Binder mutations at the active site of a bacterial histidine phosphatase

A histidine flanked by arginines marks the binding site on the target, a bacterial histidine phosphatase family protein. All structures and binding effects described here are computed, and none has been measured.

Target sequence: MAKIYLVRHGKAAAGFDGHHDPGLDTLGQEQAARTAAALAPLGPLPLYSSPLARARETALPLADRWQTRIMIEPRVAEIPSPTTDLTARAEWLRAAMQGRWRDLGPELLAWRDALVASLLELPGDSVIVSHYVAINAAVGVATQDDRMVIFAPDNASVTVLETLRGELHVRALGASADTFVN

Starting minibinder of 72 residues: MKLKELTIEEAIQKLKDFFPNFIEEVEKEAKYFKENYTKAYQVVDENGKGAKYILKKKDGTKELFAAEELFD

Computed backbone of the complex, before any changes:
């Protein structure tokens, strides 16, 4: 049995010219520091991050406190777009988020399977910095709920899962804007 | 490709219209928009449609915002 602390990255700087991987804005940096302070007593634990700048920067304050490396895990990255047309991504996401995983193509189902596998492979209690849809996908598998979006995790919130007998179970959902979940 | 000038309130309403099933997420971003930006410009095609915005900060600098960033 391992506890998995899934962190949604802090508030990112607004996007730009389409070729950029923006990091955290000032609010996001403050969020990351607060979440690091809350998680620090649990560790040091293995610390993983999506390869995206906003996730890596969210992990930094905790890595500094624990004096540990941030291990990059590509399988917890942002959900890939099935289109290369950047102008179409928002419209695709709008439609997909209202639906169920079973209605998506085999490539996105494989993406979700790889995400879940990355969590089940963890050697023990771990912290993982990831993204809105990835966290929803993990919770969905853990609760046998096939909706793409089940809840709205706040930036830098912590969702707690557990591994047991090769399965995921939810212990706590990340806080929404007006609510803290223990 | 053209720019349609919007107030911040108009940009927020366009995001709500674009994501009608995710109003809570849009409202979180709306609070941030009102606190940090003074003007918006929607990037539109020949039909007046688009999901990208240029947001003008109080110091005059501009940032590109894609609507899907609400769910990153």
């Amino acid at each position: 049995m391992a506890k998995i602390y899934l962190v949604r990255h802090g508030k990112a700087a607004a996007g730009f010219d389409g070729h950029h991987d923006p990091g955290l804005d000032t609010l996001g940096q403050e969020q990351a520091a607060r979440t690091a302070a809350a998680l620090a007593p649990l560790g040091p634990l293995p610390l993983y991050s999506s390869p995206l700048a906003r996730a890596r920067e969210t992990a930094l304050p905790l890595a500094d406190r624990w004096q540990t490396r941030i291990m990059i895990e590509p399988r917890v990255a942002e959900i890939p777009s099935p289109t290369t047309d950047l102008t179409a991504r928002a419209e695709w996401l709008r439609a997909a988020m209202q639906g169920r995983w079973r209605d998506l193509g085999p490539e996105l189902l494989a993406w979700r399977d790889a995400l879940v596998a990355s969590l089940l492979e963890l050697p023990g209690d771990s912290v993982i910095v990831s993204h809105y849809v990835a966290i929803n996908a993990a919770v969905g598998v853990a609760t046998q709920d096939d909706r793409m979006v089940i809840f709205a995790p706040d930036n830098a919130s912590v969702t707690v899962l557990e591994t047991l007998r090769g399965e995921l179970h939810v212990r706590a959902l990340g806080a929404s804007a007006d609510t803290f979940v223990n | 490709m053209k720019l349609k000038e919007l107030t911040i309130e108009e940009a927020i309403q366009k995001l709500k219209d674009f994501f009608p099933n995710f109003i809570e997420e849009v409202e979180k971003e709306a609070k941030y928009f009102k606190e940090n930006y003074t003007k918006a410009y929607q990037v539109v095609d020949e039909n007046g449609k688009g999901a990208k915005y240029i947001l003008k900060k109080k110091d005059g600098t501009k940032e590109l915002f894609a609507a899907e960033e609400l769910f990153d």

The binder's C-terminus lies against that histidine, His9, and the target's Arg8 and Arg54. Each candidate is made from the running best, initially the starting design, and compared with it.

Candidate 1 combines Glu63Tyr, Glu68Gln and Phe71Trp. On the target, the original residues touch Ala14, the Arg89 and Ala90 pair, and a patch of Leu93, Met97 and Tyr132, respectively. The model suggests that these mutations leave affinity far lower than before. No reliable binding pose emerges. Tryptophan may be too bulky for the patch, but its effect is not isolated.

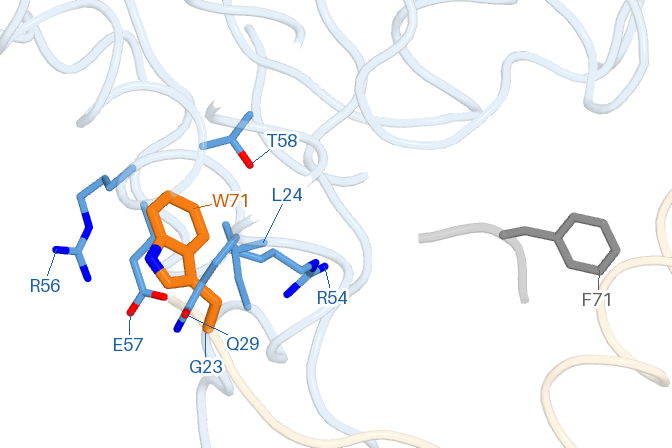
Phe71Trp is overlaid on the earlier pose near target Arg54, Arg56 and Glu57, with the old side chain gray, the new one orange and target residues blue. Dashes in these pictures mark polar contacts in a single prediction; the discussion ignores those that don't recur across predictions.

Candidate 2 carries Phe18Tyr, Asn21Ser and Leu64Trp. Binder Phe18 rests on target Ala90, Glu91 and Arg94, Asn21 hydrogen-bonds to target Gln98, and Leu64 pairs its backbone with target Gly15 while touching Phe16 and Asp17. If these mutations are made, binding is likely to be much poorer. The binder cannot be placed with confidence, so contacts offer no explanation.

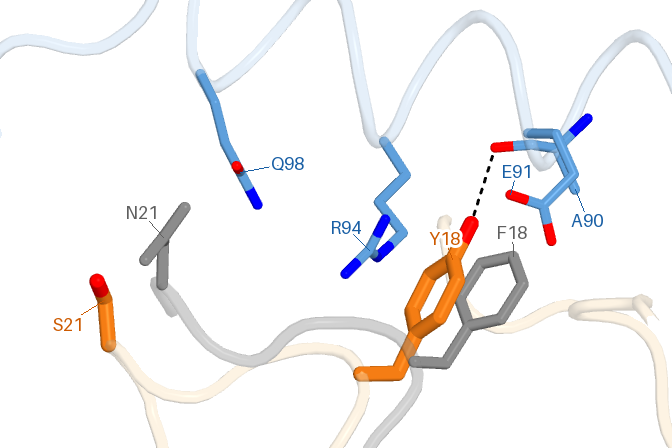
Phe18Tyr and Asn21Ser are shown with target Ala90, Glu91, Arg94 and Gln98.

Candidate 3 introduces Leu64Arg, Ala67Leu and Phe71Ile. Leu64 lies along target Gly15, Ala67 has no steady partner, and Phe71 covers the patch around target Met97. Per the model, the set probably lowers affinity sharply. Arg64 touches target Ala14 and Phe16 but loses the backbone bond, Leu67 grazes target Ala90, and Ile71 keeps its predecessor's partners. The missing bond and aromatic ring are both plausible costs.

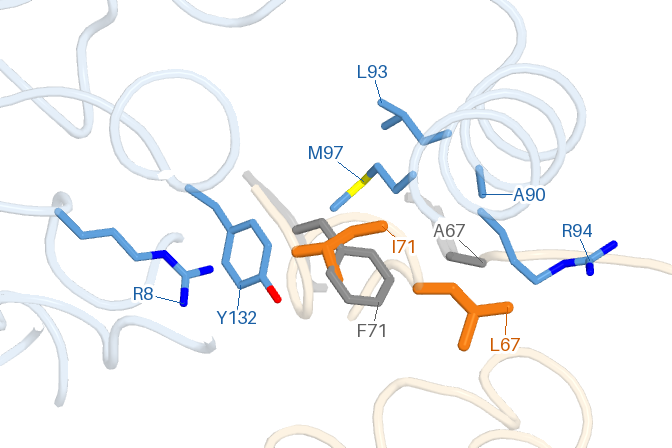
Phe71Ile and Ala67Leu appear beside target Ala90, Leu93, Met97 and Tyr132.

Candidate 4 pairs Glu25Lys with Leu64Pro. Glu25 hydrogen-bonds to target Tyr132 and touches Ala152, while Leu64 bonds to target Gly15. With the binder so modified, its predicted affinity falls. Lys25 sits near target Arg8, where like charges probably repel. Pro64 touches only target Ala14, and proline's lack of an amide hydrogen may explain the lost backbone bond.

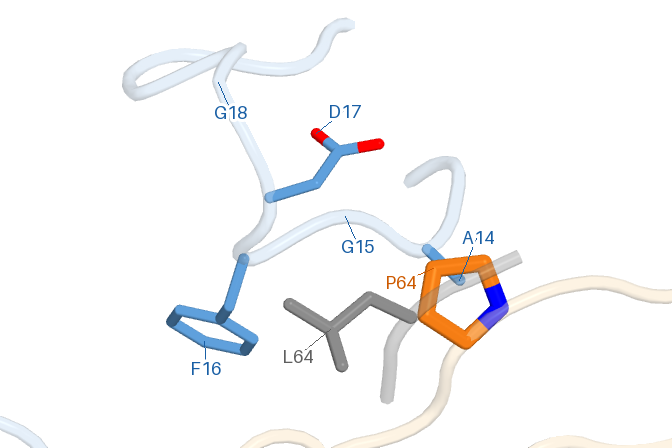
Leu64Pro is shown along the target stretch from Ala14 to Gly18.

Candidate 5 contains Phe18Tyr, Phe71Ile and Asp72Asn. The phenylalanines lie against the target helix bearing Arg94 and Met97, and Asp72 forms salt bridges with target Arg8 and Arg54 and a hydrogen bond with His9. This binder is predicted to stick far worse than the running best. Its pose is uncertain, and the loss cannot be assigned to any one mutation.

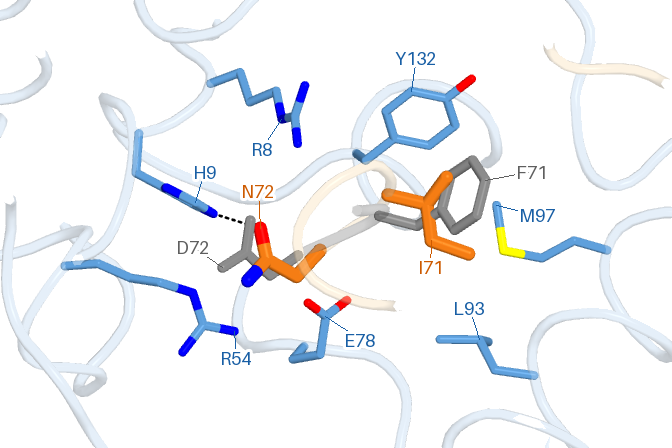
Asp72Asn and Phe71Ile are drawn with target Arg8, His9, Arg54, Met97 and Tyr132.

Candidate 6 makes Glu68Val and Leu70Gln. Glu68 leans on target Arg89 and Ala90, and the Leu70 backbone hydrogen-bonds to target Arg8. The model suggests that the pair leaves affinity much lower. No dependable complex results. Removing an acid beside an arginine could contribute, as could making a hydrophobic helix position polar.

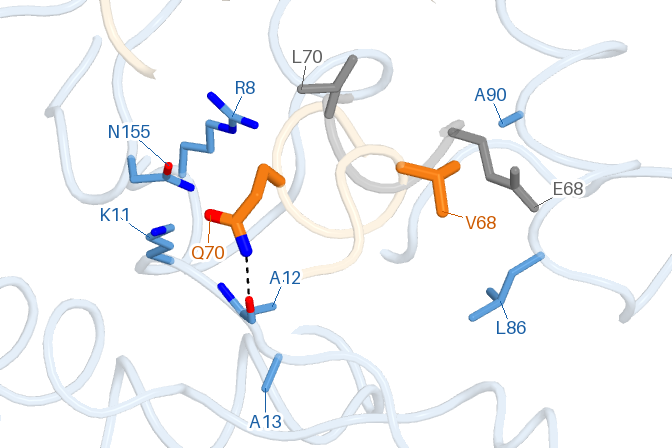
Leu70Gln and Glu68Val appear with target Arg8, Lys11, Leu86 and Ala90.

Candidate 7 combines Lys52Glu, Glu69Gln and Asp72Ser. Lys52 brushes target Leu86, Glu69 skims target Ala13 to Gly15, and Asp72 bridges to target Arg8 and Arg54. With these mutations, binding is expected to be better, and the candidate becomes the running best. Ser72 gives up the salt bridges but keeps hydrogen bonds to target Arg8, His9 and Tyr132, and Gln69 remains peripheral. Glu52 settles against target Leu86, binder Ala51 gains a backbone bond to target Thr87, and binder Glu68 gains a salt bridge to target Arg89. Closer seating on this target helix may account for the gain.

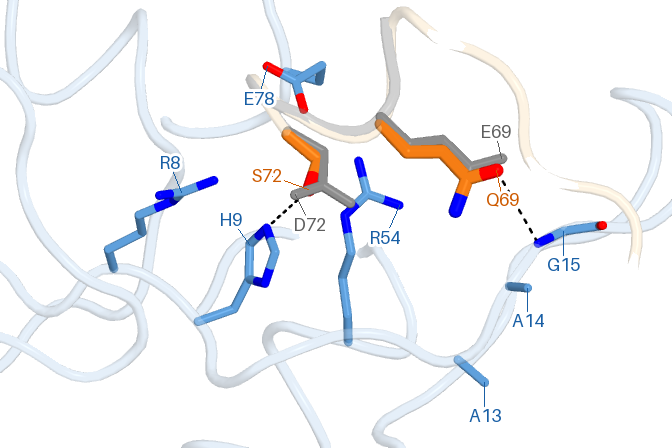
Asp72Ser and Glu69Gln are shown with target Arg8, His9, Ala14 and Arg54.

Candidate 8 carries Glu29Asp, Tyr32Lys and Glu52Arg. Glu29 forms a salt bridge with target Lys11, Tyr32 lies over target Lys11 and Leu27, and Glu52 touches target Leu86. Per the model, the set probably lowers affinity greatly. Asp29 has no steady contact, Lys32 retains only target Leu27, and Arg52 still meets target Leu86. Letting go of target Lys11 is a likely cause.

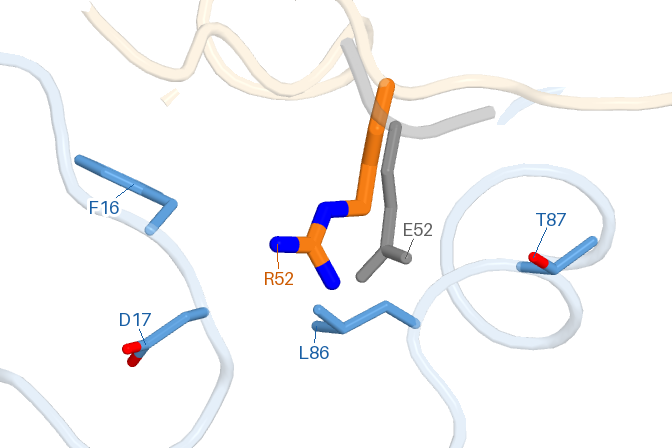
Glu52Arg is drawn near target Phe16, Asp17, Leu86 and Thr87.

Candidate 9 pairs Phe18Tyr with Leu64Val. Phe18 contacts target Ala90, Glu91 and Arg94, and Leu64 contacts target Gly15 and Asp17. Once the binder is changed this way, its modelled affinity falls. Tyr18 trades packing against target Glu91 for a hydrogen bond to its backbone. Val64 keeps the backbone bond but loses its packing, and binder Ala51 loses its bond to target Thr87. The new polar contact apparently does not repay these losses.

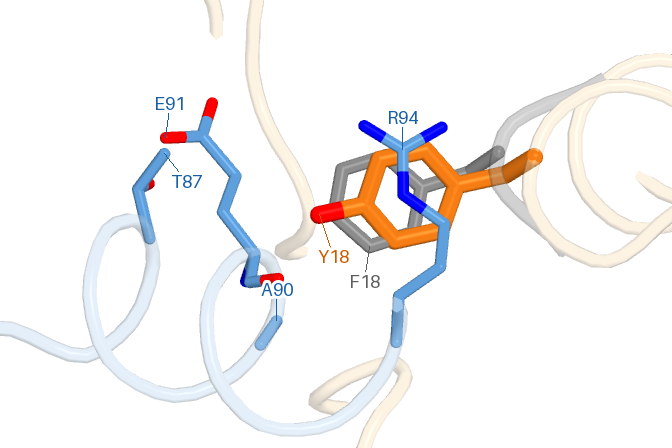
Phe18Tyr appears against target Thr87, Ala90, Glu91 and Arg94.

Candidate 10 introduces Phe22Asn and Gln69Asp. Phe22 nestles among target Met97, Gln98 and Val149, whereas Gln69 only skims the loop around target Ala14. The resulting binder is predicted to stick worse than the running best. Asn22 hydrogen-bonds to target Gln98, and Asp69 grazes target Arg8. Lost hydrophobic cover on target Met97 and Val149 is the more likely cost.

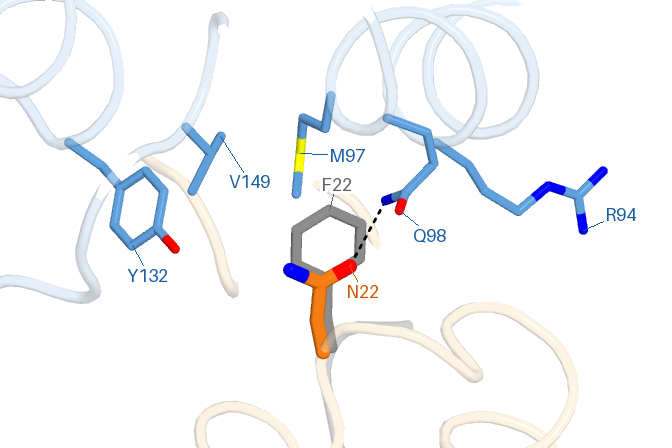
Phe22Asn is shown among target Met97, Gln98, Tyr132 and Val149.

Candidate 11 contains Pro20Asp, Ala66Tyr and Glu68Asp. Pro20 makes no lasting contact, Ala66 just reaches target Leu86, and Glu68 pairs with target Arg89 and touches Ala90. The model suggests that these mutations leave affinity far lower. No trustworthy pose is found. The proline may help shape its loop, or tyrosine may crowd the interface, but neither idea is tested alone.

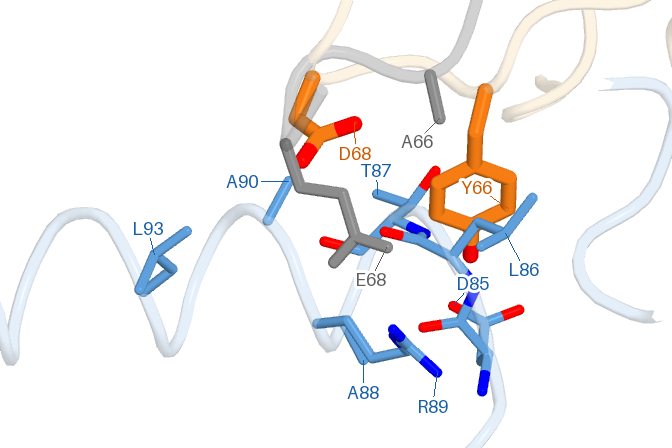
Glu68Asp and Ala66Tyr are overlaid on the earlier pose beside target Leu86, Arg89 and Ala90.

Candidate 12 makes Leu64Val, Phe71Ile and Ser72Asn. Leu64 bonds to target Gly15, Phe71 covers target Leu93, Met97 and Tyr132, and Ser72 bonds to target Arg8, His9 and Tyr132. If all three are made, modelled binding is likely to be much poorer. Ile71 and Asn72 keep those partners, but Val64 loses its backbone bond and binder Phe19 leaves target Met97. Candidate 3, which shares Phe71Ile, shows these same losses, suggesting that the ring helps seat the wider interface.

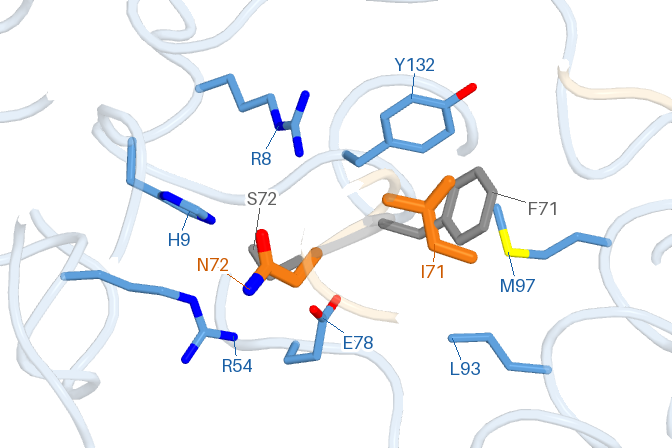
Ser72Asn and Phe71Ile are drawn with target Arg8, His9, Arg54, Met97 and Tyr132.

Candidate 13 pairs Met1Lys with Gln69Thr. Met1 has no steady partner, and Gln69 lightly touches target Ala13 to Gly15. Per the model, the pair probably boosts affinity, and both mutations are carried forward. Lys1 forms a salt bridge with target Asp85, while Thr69 only brushes target Arg8. The added charge pair is a plausible reason, although threonine may also contribute.

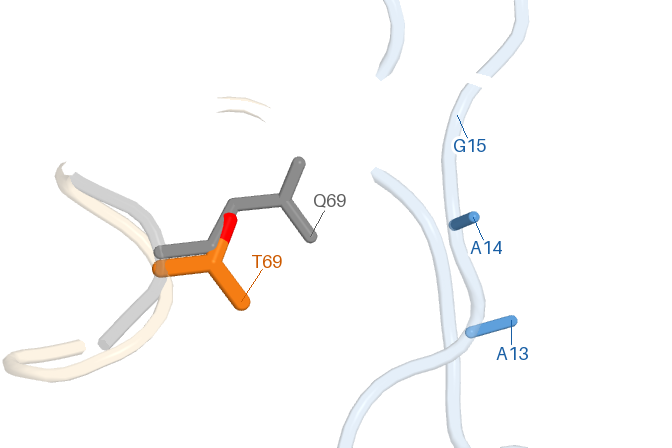
Gln69Thr appears beside target Ala13, Ala14 and Gly15.

Candidate 14 carries Phe19Trp and Ala66Val. Phe19 rests on target Arg94 and Met97, and Ala66 now sits against target Leu86. With these modifications, the binder's computed affinity falls. Val66 keeps its partner and Trp19 adds target Leu93, but binder Phe22, Glu25 and Phe71 lose packing against target Gln98, Tyr132 and Leu93, respectively. The larger ring may gain its contact by displacing its neighbors.

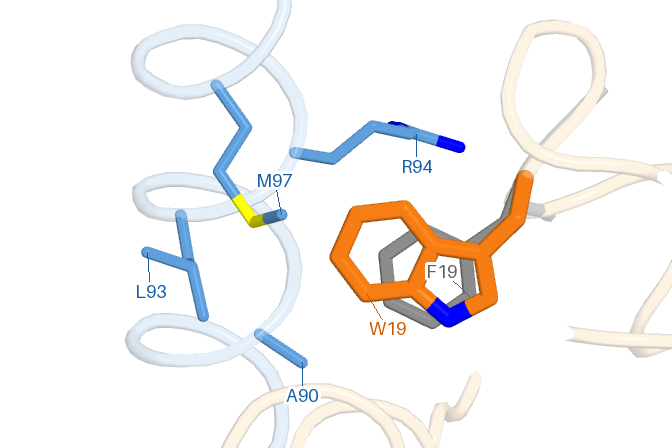
Phe19Trp is shown with target Ala90, Leu93, Arg94 and Met97.

Candidate 15 combines Glu68Asp and Leu70Ile. Glu68 engages target Arg89 and Ala90, and the Leu70 backbone bonds to target Arg8. The binder bearing both is predicted to stick better than the running best, which it replaces. Asp68 keeps the salt bridge and Ile70 the backbone bond. Binder Glu52 gains a hydrogen bond to target Thr87 and binder Lys28 packs against target Asp154, although Phe71 leaves target Leu93 and Phe18 loses a backbone bond to target Arg94. A subtle reseating may be responsible. The result also suggests that Glu68Asp alone does not explain candidate 11.

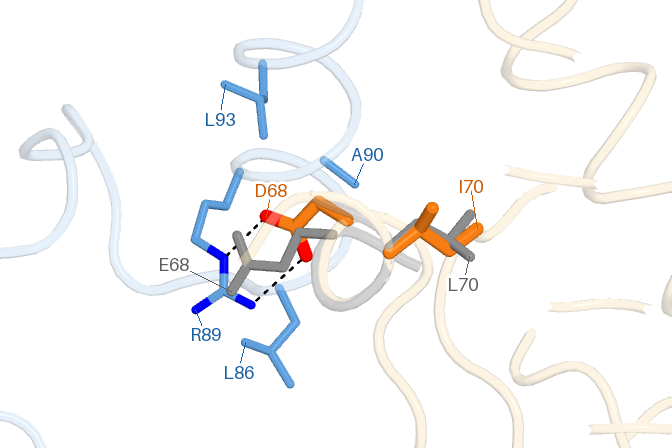
Glu68Asp and Leu70Ile are drawn near target Leu86, Arg89, Ala90 and Leu93.

Candidate 16 introduces Phe22Ile and Tyr32Arg. Phe22 touches target Met97, Gln98 and Val149, while Tyr32 covers target Lys11 and Leu27 and hydrogen-bonds to Asp25. The model suggests that the pair leaves affinity far lower than before. Ile22 reaches only target Met97, and Arg32 puts positive charge beside target Lys11. Reduced packing and repulsion probably act together.

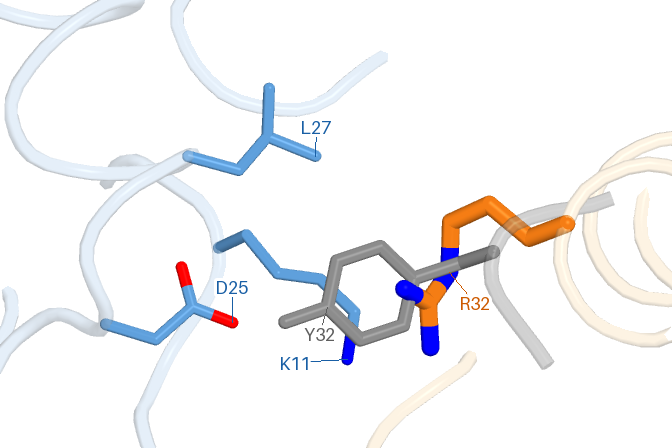
Tyr32Arg appears with target Lys11, Asp25 and Leu27.

Candidate 17 contains Glu25Asp, Glu29Asp and Glu63Arg. These glutamates contact target Tyr132 and Ala152, target Lys11, and target Ala14, respectively. If the mutations are made, binding is expected to be much poorer. The new residues form salt bridges with target Arg8, Lys11 and Asp17, in that order. However, the pose shifts, and binder Phe19 loses target Met97 while Phe22 loses target Gln98 and Val149. The charge pairs may draw the binder off its hydrophobic seat.

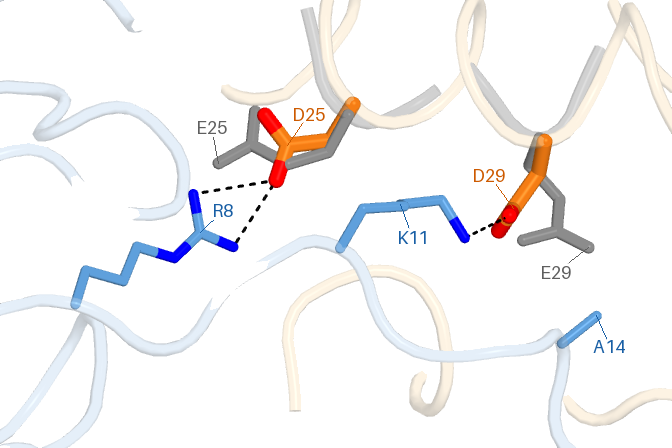
Glu25Asp and Glu29Asp are shown near target Arg8, Lys11 and Ala14, with the old binder overlaid on the new pose.

Candidate 18 makes Phe22Val, Tyr32Lys and Asp68Glu. Phe22 lies on target Met97, Gln98 and Val149, Tyr32 engages target Lys11, Asp25 and Leu27, and Asp68 pairs with target Arg89. Per the model, the set probably lowers affinity steeply. Glu68 preserves the salt bridge, but Val22 and Lys32 scarcely reach the target. As in candidate 16, removal of the aromatic rings is the likely cause.

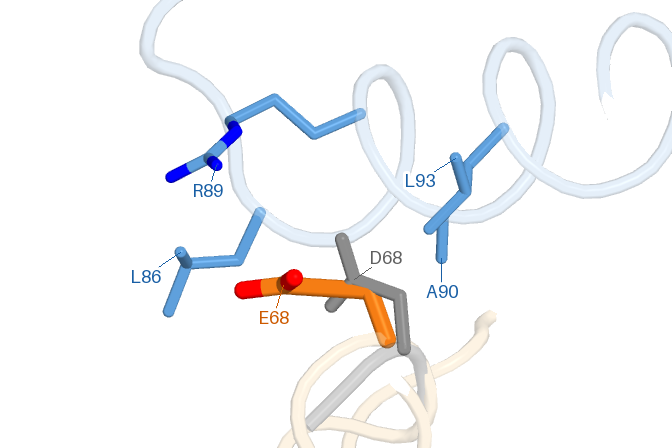
Asp68Glu is drawn beside target Leu86, Arg89, Ala90 and Leu93.

The best design overall is candidate 15, which is predicted to bind far better than the start. It accumulates the changes of candidates 7, 13 and 15, amounting to Met1Lys, Lys52Glu, Glu68Asp, Glu69Thr, Leu70Ile and Asp72Ser. Its modelled interface is confident, although the Lys1 salt bridge is not among its contacts.

Final sequence: KKLKELTIEEAIQKLKDFFPNFIEEVEKEAKYFKENYTKAYQVVDENGKGAEYILKKKDGTKELFAADTIFS

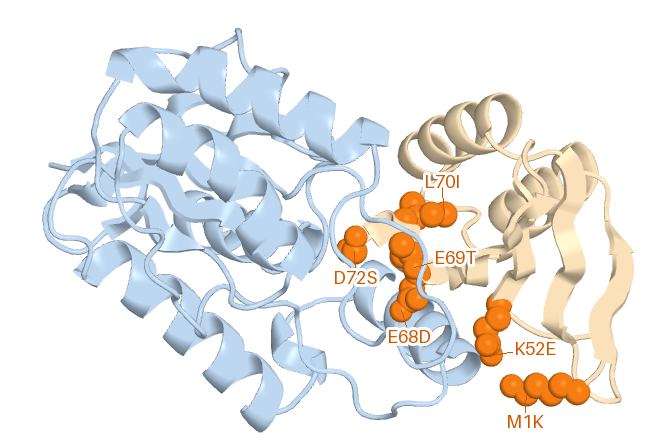
The final complex is shown with the target pale blue, the binder pale orange and side chains that differ from the start as orange spheres.

For this target, the predictions favor an aromatic core, with phenylalanine at binder positions 18, 19, 22 and 71 covering the target's Ala90 to Gln98 stretch, Tyr132 and Val149. Alongside it, they favor binder Tyr32 and Glu29 at target Lys11, Glu25 at target Tyr132, and Leu64 bonded through its backbone to target Gly15. The best design also retains Asn21 at target Gln98 and Lys28 at target Asp154.

Predicted gains accompany closer contact with target Leu86, Thr87 and Arg89, supplied by binder Ala51, Glu52, a small Ala66 and an acid at position 68. At the C-terminus, an aliphatic residue suits position 70, and serine at 72 holds target Arg8 and His9 without a charged side chain. Because every candidate carries several mutations, these preferences remain inferences. The predictions disfavor resizing the aromatic residues or making them more polar, placing positive charge near target Arg8 or Lys11, breaking the backbone bond to target Gly15, and adding polar contacts at the expense of hydrophobic packing.